A tryptophan on one of the target's helices is the landmark of this site, with two leucines from the binder's CDR3 resting against it. The target is a PH domain-containing protein from an unclassified Cryobacterium (the sequence may cover just one domain), and the binder is a 126-residue nanobody. All the complexes here are computer models, so both the contacts and the binding outcomes are predicted rather than measured.

Target sequence: MEESSPLVLGEPDEERVRWIKRLRQRGGLQREISGVPYALFGAHDWDSLVGQFAQARLLATPMPELEALFAALGKSYYFYAPFENGLFDFPTVVERRQSLSRSWGKSVRTLERLEERGALVLDYYFQKMLDSRYGMQLISDIDDRYKALKWWMDQRGLSVPDEEWDVDVVPERIYRVINLYVNGYPESAHAVAERGLEAEKNVRKYEIRDTANDA

Starting nanobody: QVQLVESGGGLVQAGGSLRLSCAVSGRTFLIGMVGWFRQAPGKEREFVAGILWFGGSTYVADSAKGRFTISRDNAKNSVYLQMDSLKPEDTALYYCAAILPYLLLFYDRPKAYAYWGQGTQVTVSS

Folding the sequences together gives this model.
Amino acid sequence: MEESSPLVLGEPDEERVRWIKRLRQRGGLQREISGVPYALFGAHDWDSLVGQFAQARLLATPMPELEALFAALGKSYYFYAPFENGLFDFPTVVERRQSLSRSWGKSVRTLERLEERGALVLDYYFQKMLDSRYGMQLISDIDDRYKALKWWMDQRGLSVPDEEWDVDVVPERIYRVINLYVNGYPESAHAVAERGLEAEKNVRKYEIRDTANDA
Amino acid sequence: QVQLVESGGGLVQAGGSLRLSCAVSGRTFLIGMVGWFRQAPGKEREFVAGILWFGGSTYVADSAKGRFTISRDNAKNSVYLQMDSLKPEDTALYYCAAILPYLLLFYDRPKAYAYWGQGTQVTVSS
Repeated sequence: MEESSPLVLGEPDEERVRWIKRLRQRGGLQREISGVPYALFGAHDWDSLVGQFAQARLLATPMPELEALFAALGKSYYFYAPFENGLFDFPTVVERRQSLSRSWGKSVRTLERLEERGALVLDYYFQKMLDSRYGMQLISDIDDRYKALKWWMDQRGLSVPDEEWDVDVVPERIYRVINLYVNGYPESAHAVAERGLEAEKNVRKYEIRDTANDA
Repeated sequence: QVQLVESGGGLVQAGGSLRLSCAVSGRTFLIGMVGWFRQAPGKEREFVAGILWFGGSTYVADSAKGRFTISRDNAKNSVYLQMDSLKPEDTALYYCAAILPYLLLFYDRPKAYAYWGQGTQVTVSS
């Protein structure tokens, strides 16, 4: 991965960025530490701090930098890759990075670079979230991003029942449909979209044979 | 809706340079990344380089590293691919495309991209 362009996020709050990075250490957001400047995050205690990180994650534009950062922070929230619950339960940031490194096939050094950029992006979202002038715009942007993803799936015949569309994160079924489709397993993707996660097994058997011929 | 229009293609001698432009318009807040792909005749479309819409991080395919640079002009909503030290094997139809934020982990997969330009031809003579 090559990082040749400067960031265009404006001036960071250097103290908040430093604390975002420090909060990755040890248990991350899973285990309270002392001395946190809660007001810097619009919080007053540990539970509200974790809540502020969850809110910032919800409002943020999904990107690999933020996912790498949240994995390092020890949160099970994800944008893209379905991690099993517990992938981020490891007691040290080193172990959490090693886990993500195996899942993504990226070096730990690459993940650390993503985390550094993620901290800057997350700080930008804290600045916007804490500035009351931008609250309504951020809420509207979330809705539009989910509508765009639903549109993208509908255009490809990958529609999932409306009751599965609930939220702050992409549900496992929807993520699995996306993953199968983009990796060359369209029949399995359609089956999971129509019938659920268990539909994949029979269709995938045939699709593996056909995909080998298409490559 | 997002619209993408490429320009800047042409004929160039090996070792030469070209700069491709991608004008981006419409609901640009929907964009996670703008990427460049290329497709030589009889070959599959392949990722060349991409730039995040927020934050400006860049991604460059191994075949282009050290030779191609991607950048963005925020005032013009344009993305540029500077191609240096061009080789005949760089001959292809070049496309810019936009990927939605929730699909960004798949930035190197053409199937993940939601919006595509029409393409601009680059021909590198030996």

Residues are numbered sequentially along each chain, with no antibody scheme. That tryptophan is target W152, and the leucines are binder L100 and L103. Nearby, binder Y102 lies against target P62, R145, Y146, L149 and V170, and binder F106 covers target Y175, I178, N179 and V182. CDR1 sits by target D144, while CDR2 meets target T61, M63 and E65. Each trial makes one substitution in the baseline, meaning the best design so far.

## Trial 1: K111I

If K111I is introduced, the prediction is no real change in binding. The lysine, in CDR3, lies against target Y181. Isoleucine keeps that contact and adds target V182. Elsewhere, binder R109 gains a hydrogen bond to the backbone of that valine, while binder F106 loses contact with target Y175. These small gains and losses may simply cancel, and the baseline keeps K111.

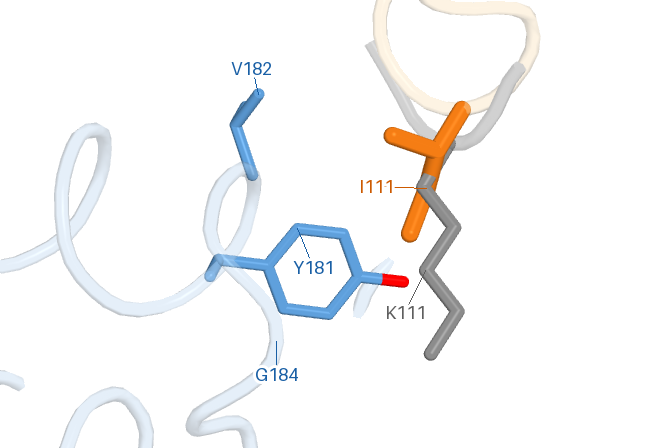
K111I beside target Y181, V182 and G184, with the old side chain in gray, the new one in orange and target residues in blue. Only one of the repeated predictions is pictured each time, with dashes for its possible hydrogen bonds; the text follows the consensus of the predictions, so the two can differ.

## Trial 2: L105Y

L105Y seems not to matter for predicted binding. This CDR3 leucine rests on target Y80 and W104. With the larger tyrosine, the nanobody shifts and the ring only grazes target Y175 and T211. Giving up the original contacts carries no evident cost, which suggests they contribute little. L105 stays.

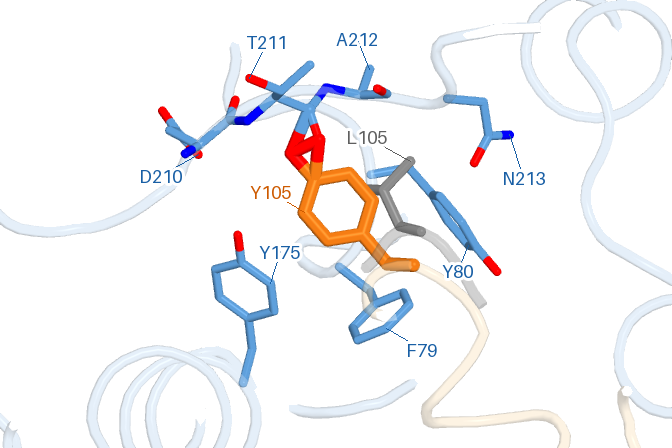
L105Y with surrounding target residues, including Y80, Y175 and T211.

## Trial 3: A114L

Swapped into the baseline, A114L impairs modelled binding. The alanine, late in CDR3, is only just in reach of target W151, W152 and R156. Leucine presses against both tryptophans, which sounds attractive, but the pose moves. Binder L100 loses target W152, and binder Y115 loses target W151.

New contacts do form, from binder F29 and L30 to target R145 and from binder L100 to target L149. My reading is that they fail to compensate for the extra bulk displacing neighbours from the tryptophans. The alanine is retained.

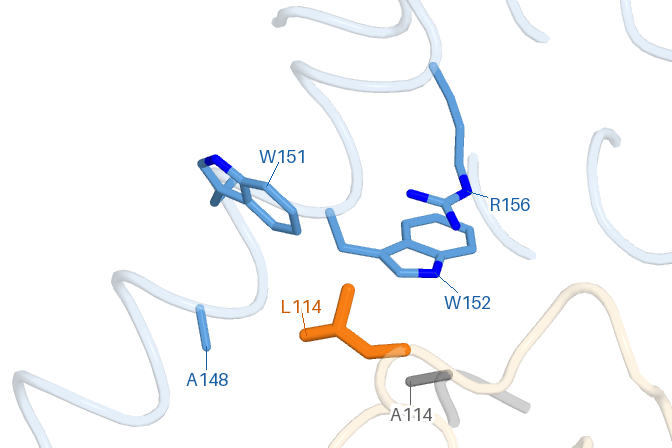
A114L next to target A148, W151, W152 and R156.

## Trial 4: R109I

R109I appears detrimental to computed binding. In the baseline, this CDR3 arginine forms a hydrogen bond with target N183. Isoleucine has no polar group on its side chain and settles against target V182 instead. The nanobody shifts, and binder K111 comes away from target Y181. A short hydrophobic contact seems a poor exchange for arginine's reach and hydrogen bonding, so R109 remains.

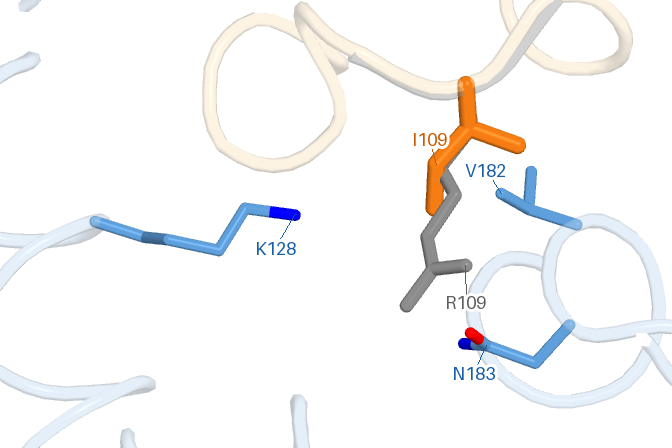
R109I near target K128, V182 and N183, with the old binder superimposed on the new pose.

## Trial 5: R109F

If R109F goes in, the predicted verdict is a large impairment. The variant cannot be placed on the target with confidence, so there are no reliable new contacts to interpret. Phenylalanine, like isoleucine, cannot supply the side-chain hydrogen bond to target N183, and its rigid ring may be harder still to accommodate. The baseline keeps its arginine.

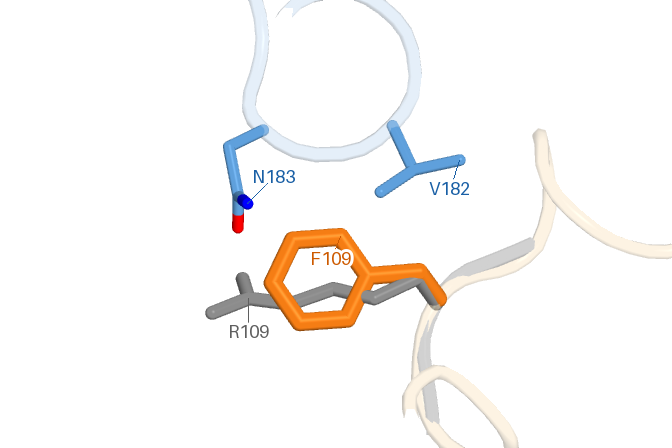
R109F near target V182 and N183, with the variant superimposed on the earlier design's pose.

## Trial 6: Y59A

Y59A seems to hurt binding in the model. This CDR2 tyrosine hydrogen-bonds to target E65, whereas alanine makes no consistent contact with the target. Over in CDR3, binder P101 also loses its contact with target R145. A tyrosine hydroxyl is a good donor for a carboxylate, and the ring holds it out where it is needed, so losing both plausibly explains the result. Y59 is kept.

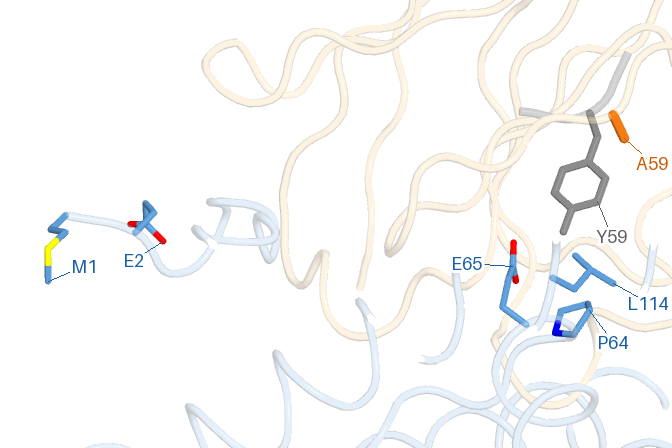
Y59A with nearby target residues, including E2, P64 and E65.

## Trial 7: L30K

Placed in the baseline, L30K leaves predicted binding about where it was. The CDR1 leucine touches target D144 and A148. You might expect a lysine to pair with that aspartate, but it finds no stable partner. The pose shifts and the salt bridge from binder R27 to target D144 disappears, while binder R45 and K111 pick up target N213 and V182, respectively. Either those gains offset the losses or this part of CDR1 carries little load. The substitution is not carried forward.

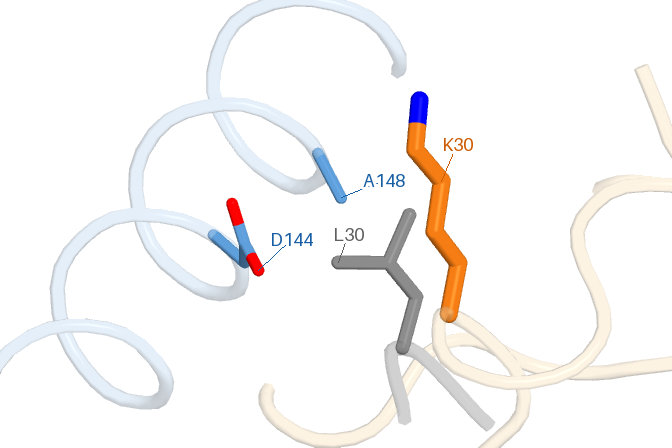
L30K alongside target D144 and A148.

## Trial 8: A114I

A114I appears harmful to modelled binding. Where alanine only brushes the surface, isoleucine contacts target A148, W151 and W152. As with leucine, though, the nanobody moves, binder L100 loses target W152, and binder Y115 loses target W151. Binder L100 also takes over target L149 from binder L103, and binder F29 gains a backbone hydrogen bond to target R145.

Two differently branched side chains cause much the same disruption, which points to size as the problem. A114 stays.

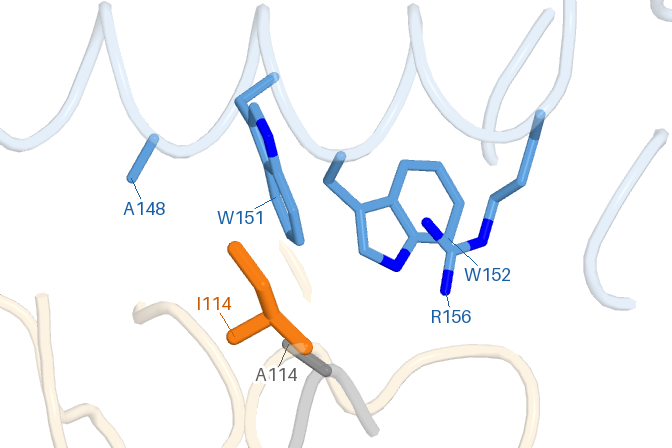
A114I among target A148, W151, W152 and R156.

## Trial 9: L105P

If L105P is introduced, expected binding is essentially unchanged. Of the leucine's two partners, target Y80 and W104, proline holds on to Y80 alone. Proline also restricts the backbone and removes an amide hydrogen, yet the loop seems to cope. Together with the tyrosine result, this suggests a permissive position within CDR3. The baseline is still the starting sequence.

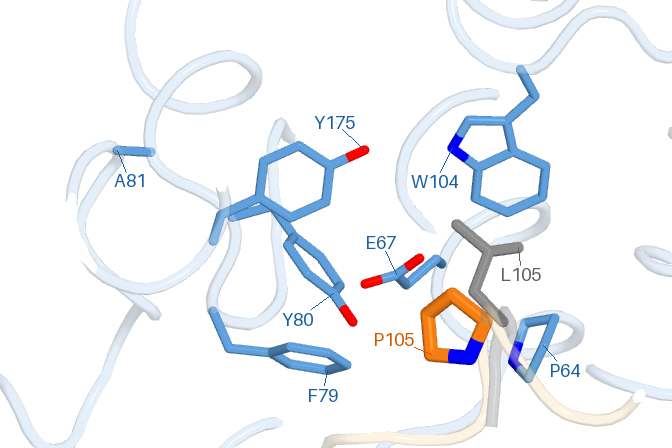
L105P with neighbouring target residues, including P64, Y80, W104 and Y175.

## Trial 10: S57L

S57L seems to help predicted binding. The CDR2 serine makes a hydrogen bond to target E65. Leucine gives that up and lies against both E65 and target R117. As the pose adjusts, binder T58 gains a backbone hydrogen bond to target R117, and binder Y59 now rests against target E65 as well as hydrogen-bonding to it.

Leucine beside two charged residues is less odd than it sounds, because glutamate and arginine both have methylene stretches that a hydrocarbon can cover. That packing, with the new contacts next door, probably outweighs the serine's bond. S57L becomes part of the baseline.

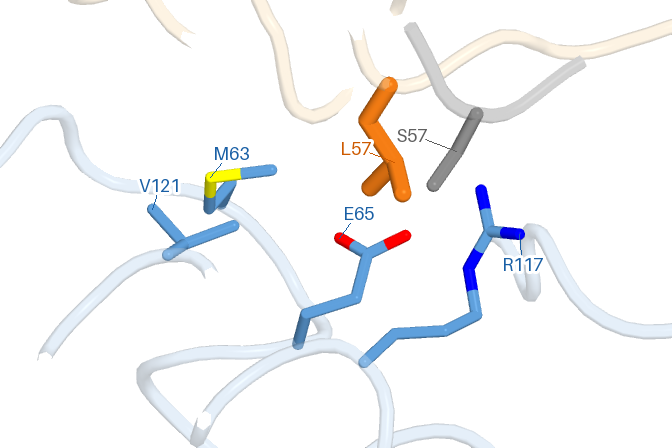
S57L beside target M63, E65, R117 and V121.

## Trial 11: L30P

Swapped into the new baseline, L30P does not appreciably alter computed binding. In this pose the leucine only skims target D144 and A148. Proline sits against D144, while binder F29 moves from that aspartate to target K147, A148 and W151. CDR1 apparently has more than one arrangement of similar value, consistent with its tolerance of lysine here. L30 is retained.

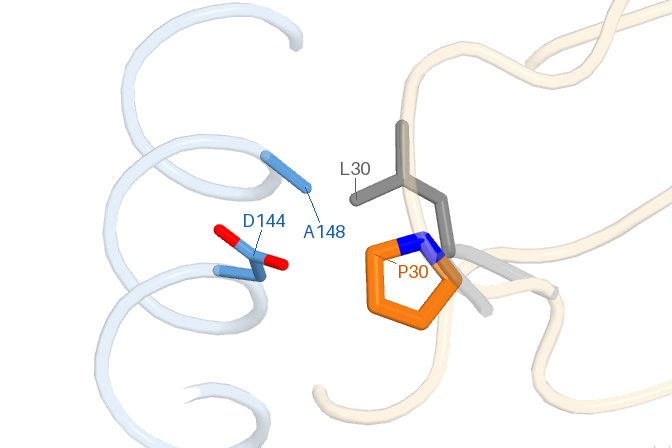
L30P next to target D144 and A148.

## Trial 12: L57D

L57D appears detrimental to predicted binding. Leucine's packing against target E65 and R117 gives way to a carboxylate close to the negatively charged E65. The nanobody shifts, binder T58 loses its backbone hydrogen bond to target R117, and binder Y59 loses both its hydrogen bond and its packing with target E65. Charge repulsion, added to the loss of hydrophobic surface, is the likely cause. L57 stays in the baseline.

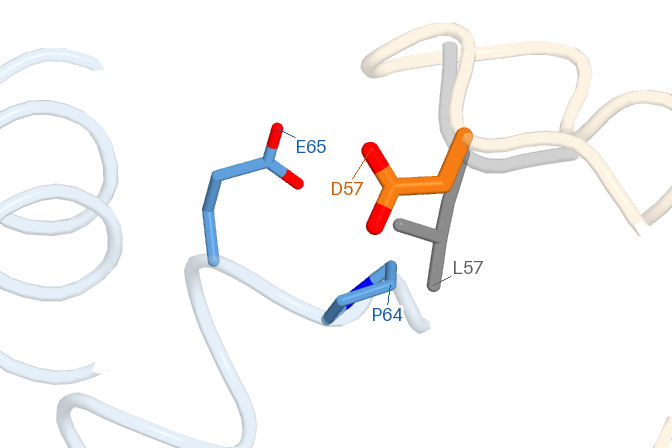
L57D near target P64 and E65, with the old binder overlaid on the new pose.

## Trial 13: F29S

If F29S is made, the modelled verdict is little or no change. The CDR1 phenylalanine lies against target D144, which serine hardly reaches. Elsewhere, binder L105 gains a contact with target M63. An aspartate offers an aromatic ring little hydrophobic surface, which may be why such a large side chain is dispensable. With nothing gained, F29 remains.

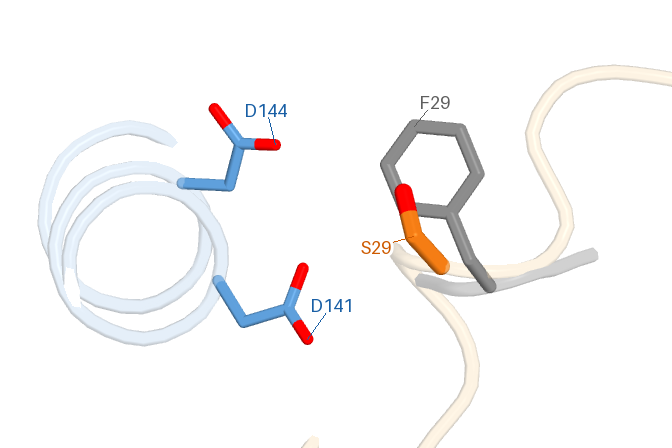
F29S beside target D141 and D144.

## Trial 14: Y107R

Y107R seems to weaken computed binding. This CDR3 tyrosine makes only glancing contact with target T211, and arginine finds no lasting partner. The pose changes, and binder T58, over in CDR2, loses its backbone hydrogen bond to target R117. The local contacts do not explain the drop, though the tyrosine might help support the loop's shape. Y107 is kept.

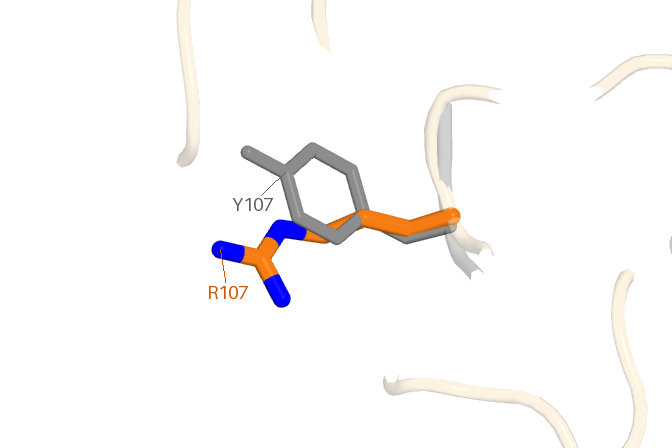
Y107R with the old binder overlaid on the new pose and no target residue close enough to draw.

## Trial 15: G55Y

Added to the baseline, G55Y boosts predicted binding. The CDR2 glycine has only marginal contact with target L9 and Y124. Tyrosine reaches across target L120, V121 and Y124, a hydrophobic patch on the same helix as R117. The pose adjusts, bringing binder F54 against target Y125 and binder L105 against target M63.

A broad ring suits this mixture of aliphatic and aromatic side chains, and the gain probably comes from covering a surface that glycine leaves open. G55Y is carried forward.

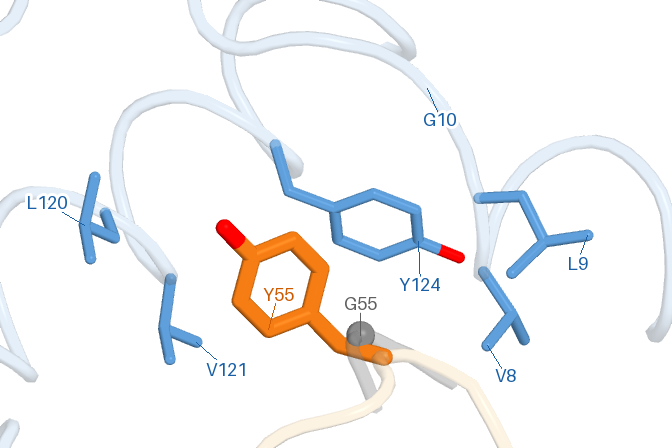
G55Y with nearby target residues, including L9, L120, V121 and Y124.

## The resulting design

The best design overall is G55Y/S57L. With these two CDR2 substitutions, it is predicted to bind far better than the starting nanobody, and its interface is modelled with confidence.

Final nanobody: QVQLVESGGGLVQAGGSLRLSCAVSGRTFLIGMVGWFRQAPGKEREFVAGILWFYGLTYVADSAKGRFTISRDNAKNSVYLQMDSLKPEDTALYYCAAILPYLLLFYDRPKAYAYWGQGTQVTVSS

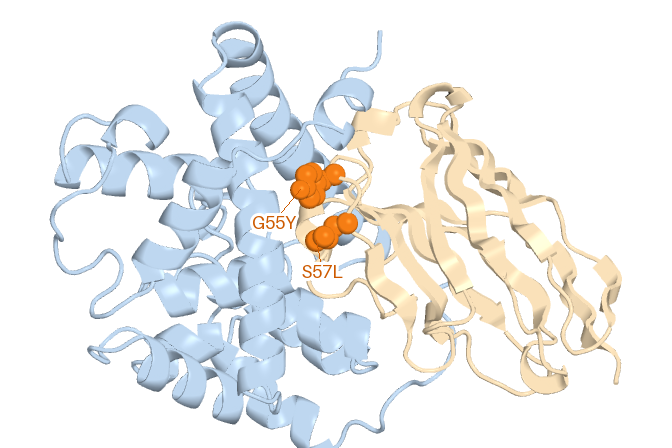
The whole final complex, with the target in pale blue, the binder in pale orange and the G55Y/S57L side chains as orange spheres.

## What this target wants from a binder

The predictions favor a hydrophobic CDR3 core supported by close packing from CDR2. In the final model, binder L100 and L103 meet target W152, binder Y102 lies against target R145, Y146 and L149, and binder F106 covers the target helix from Y175 to V182. These core positions are never substituted, so their importance is inferred from contacts alone.

In CDR2, the models favor an aromatic side chain at binder position 55 for target L120, V121 and Y124, and an aliphatic one at 57 for target E65 and R117. They also favor keeping binder Y59 and R109, the hydrogen-bond partners of target E65 and N183, along with a small residue at binder 114 and, for less obvious reasons, tyrosine at 107. Binder positions 29, 30, 105 and 111 tolerate the substitutions tried, without predicted benefit.

On the binder, the predictions argue against a negative charge at 57, truncation at 59, hydrophobic replacements at 109, arginine at 107 and extra bulk at 114. Positions 55 and 114 make the most useful comparison, since both start with a tiny residue near target aromatics. The models reward a larger side chain where its neighbours gain contacts too, and penalize it where they lose their hold on target W151 and W152.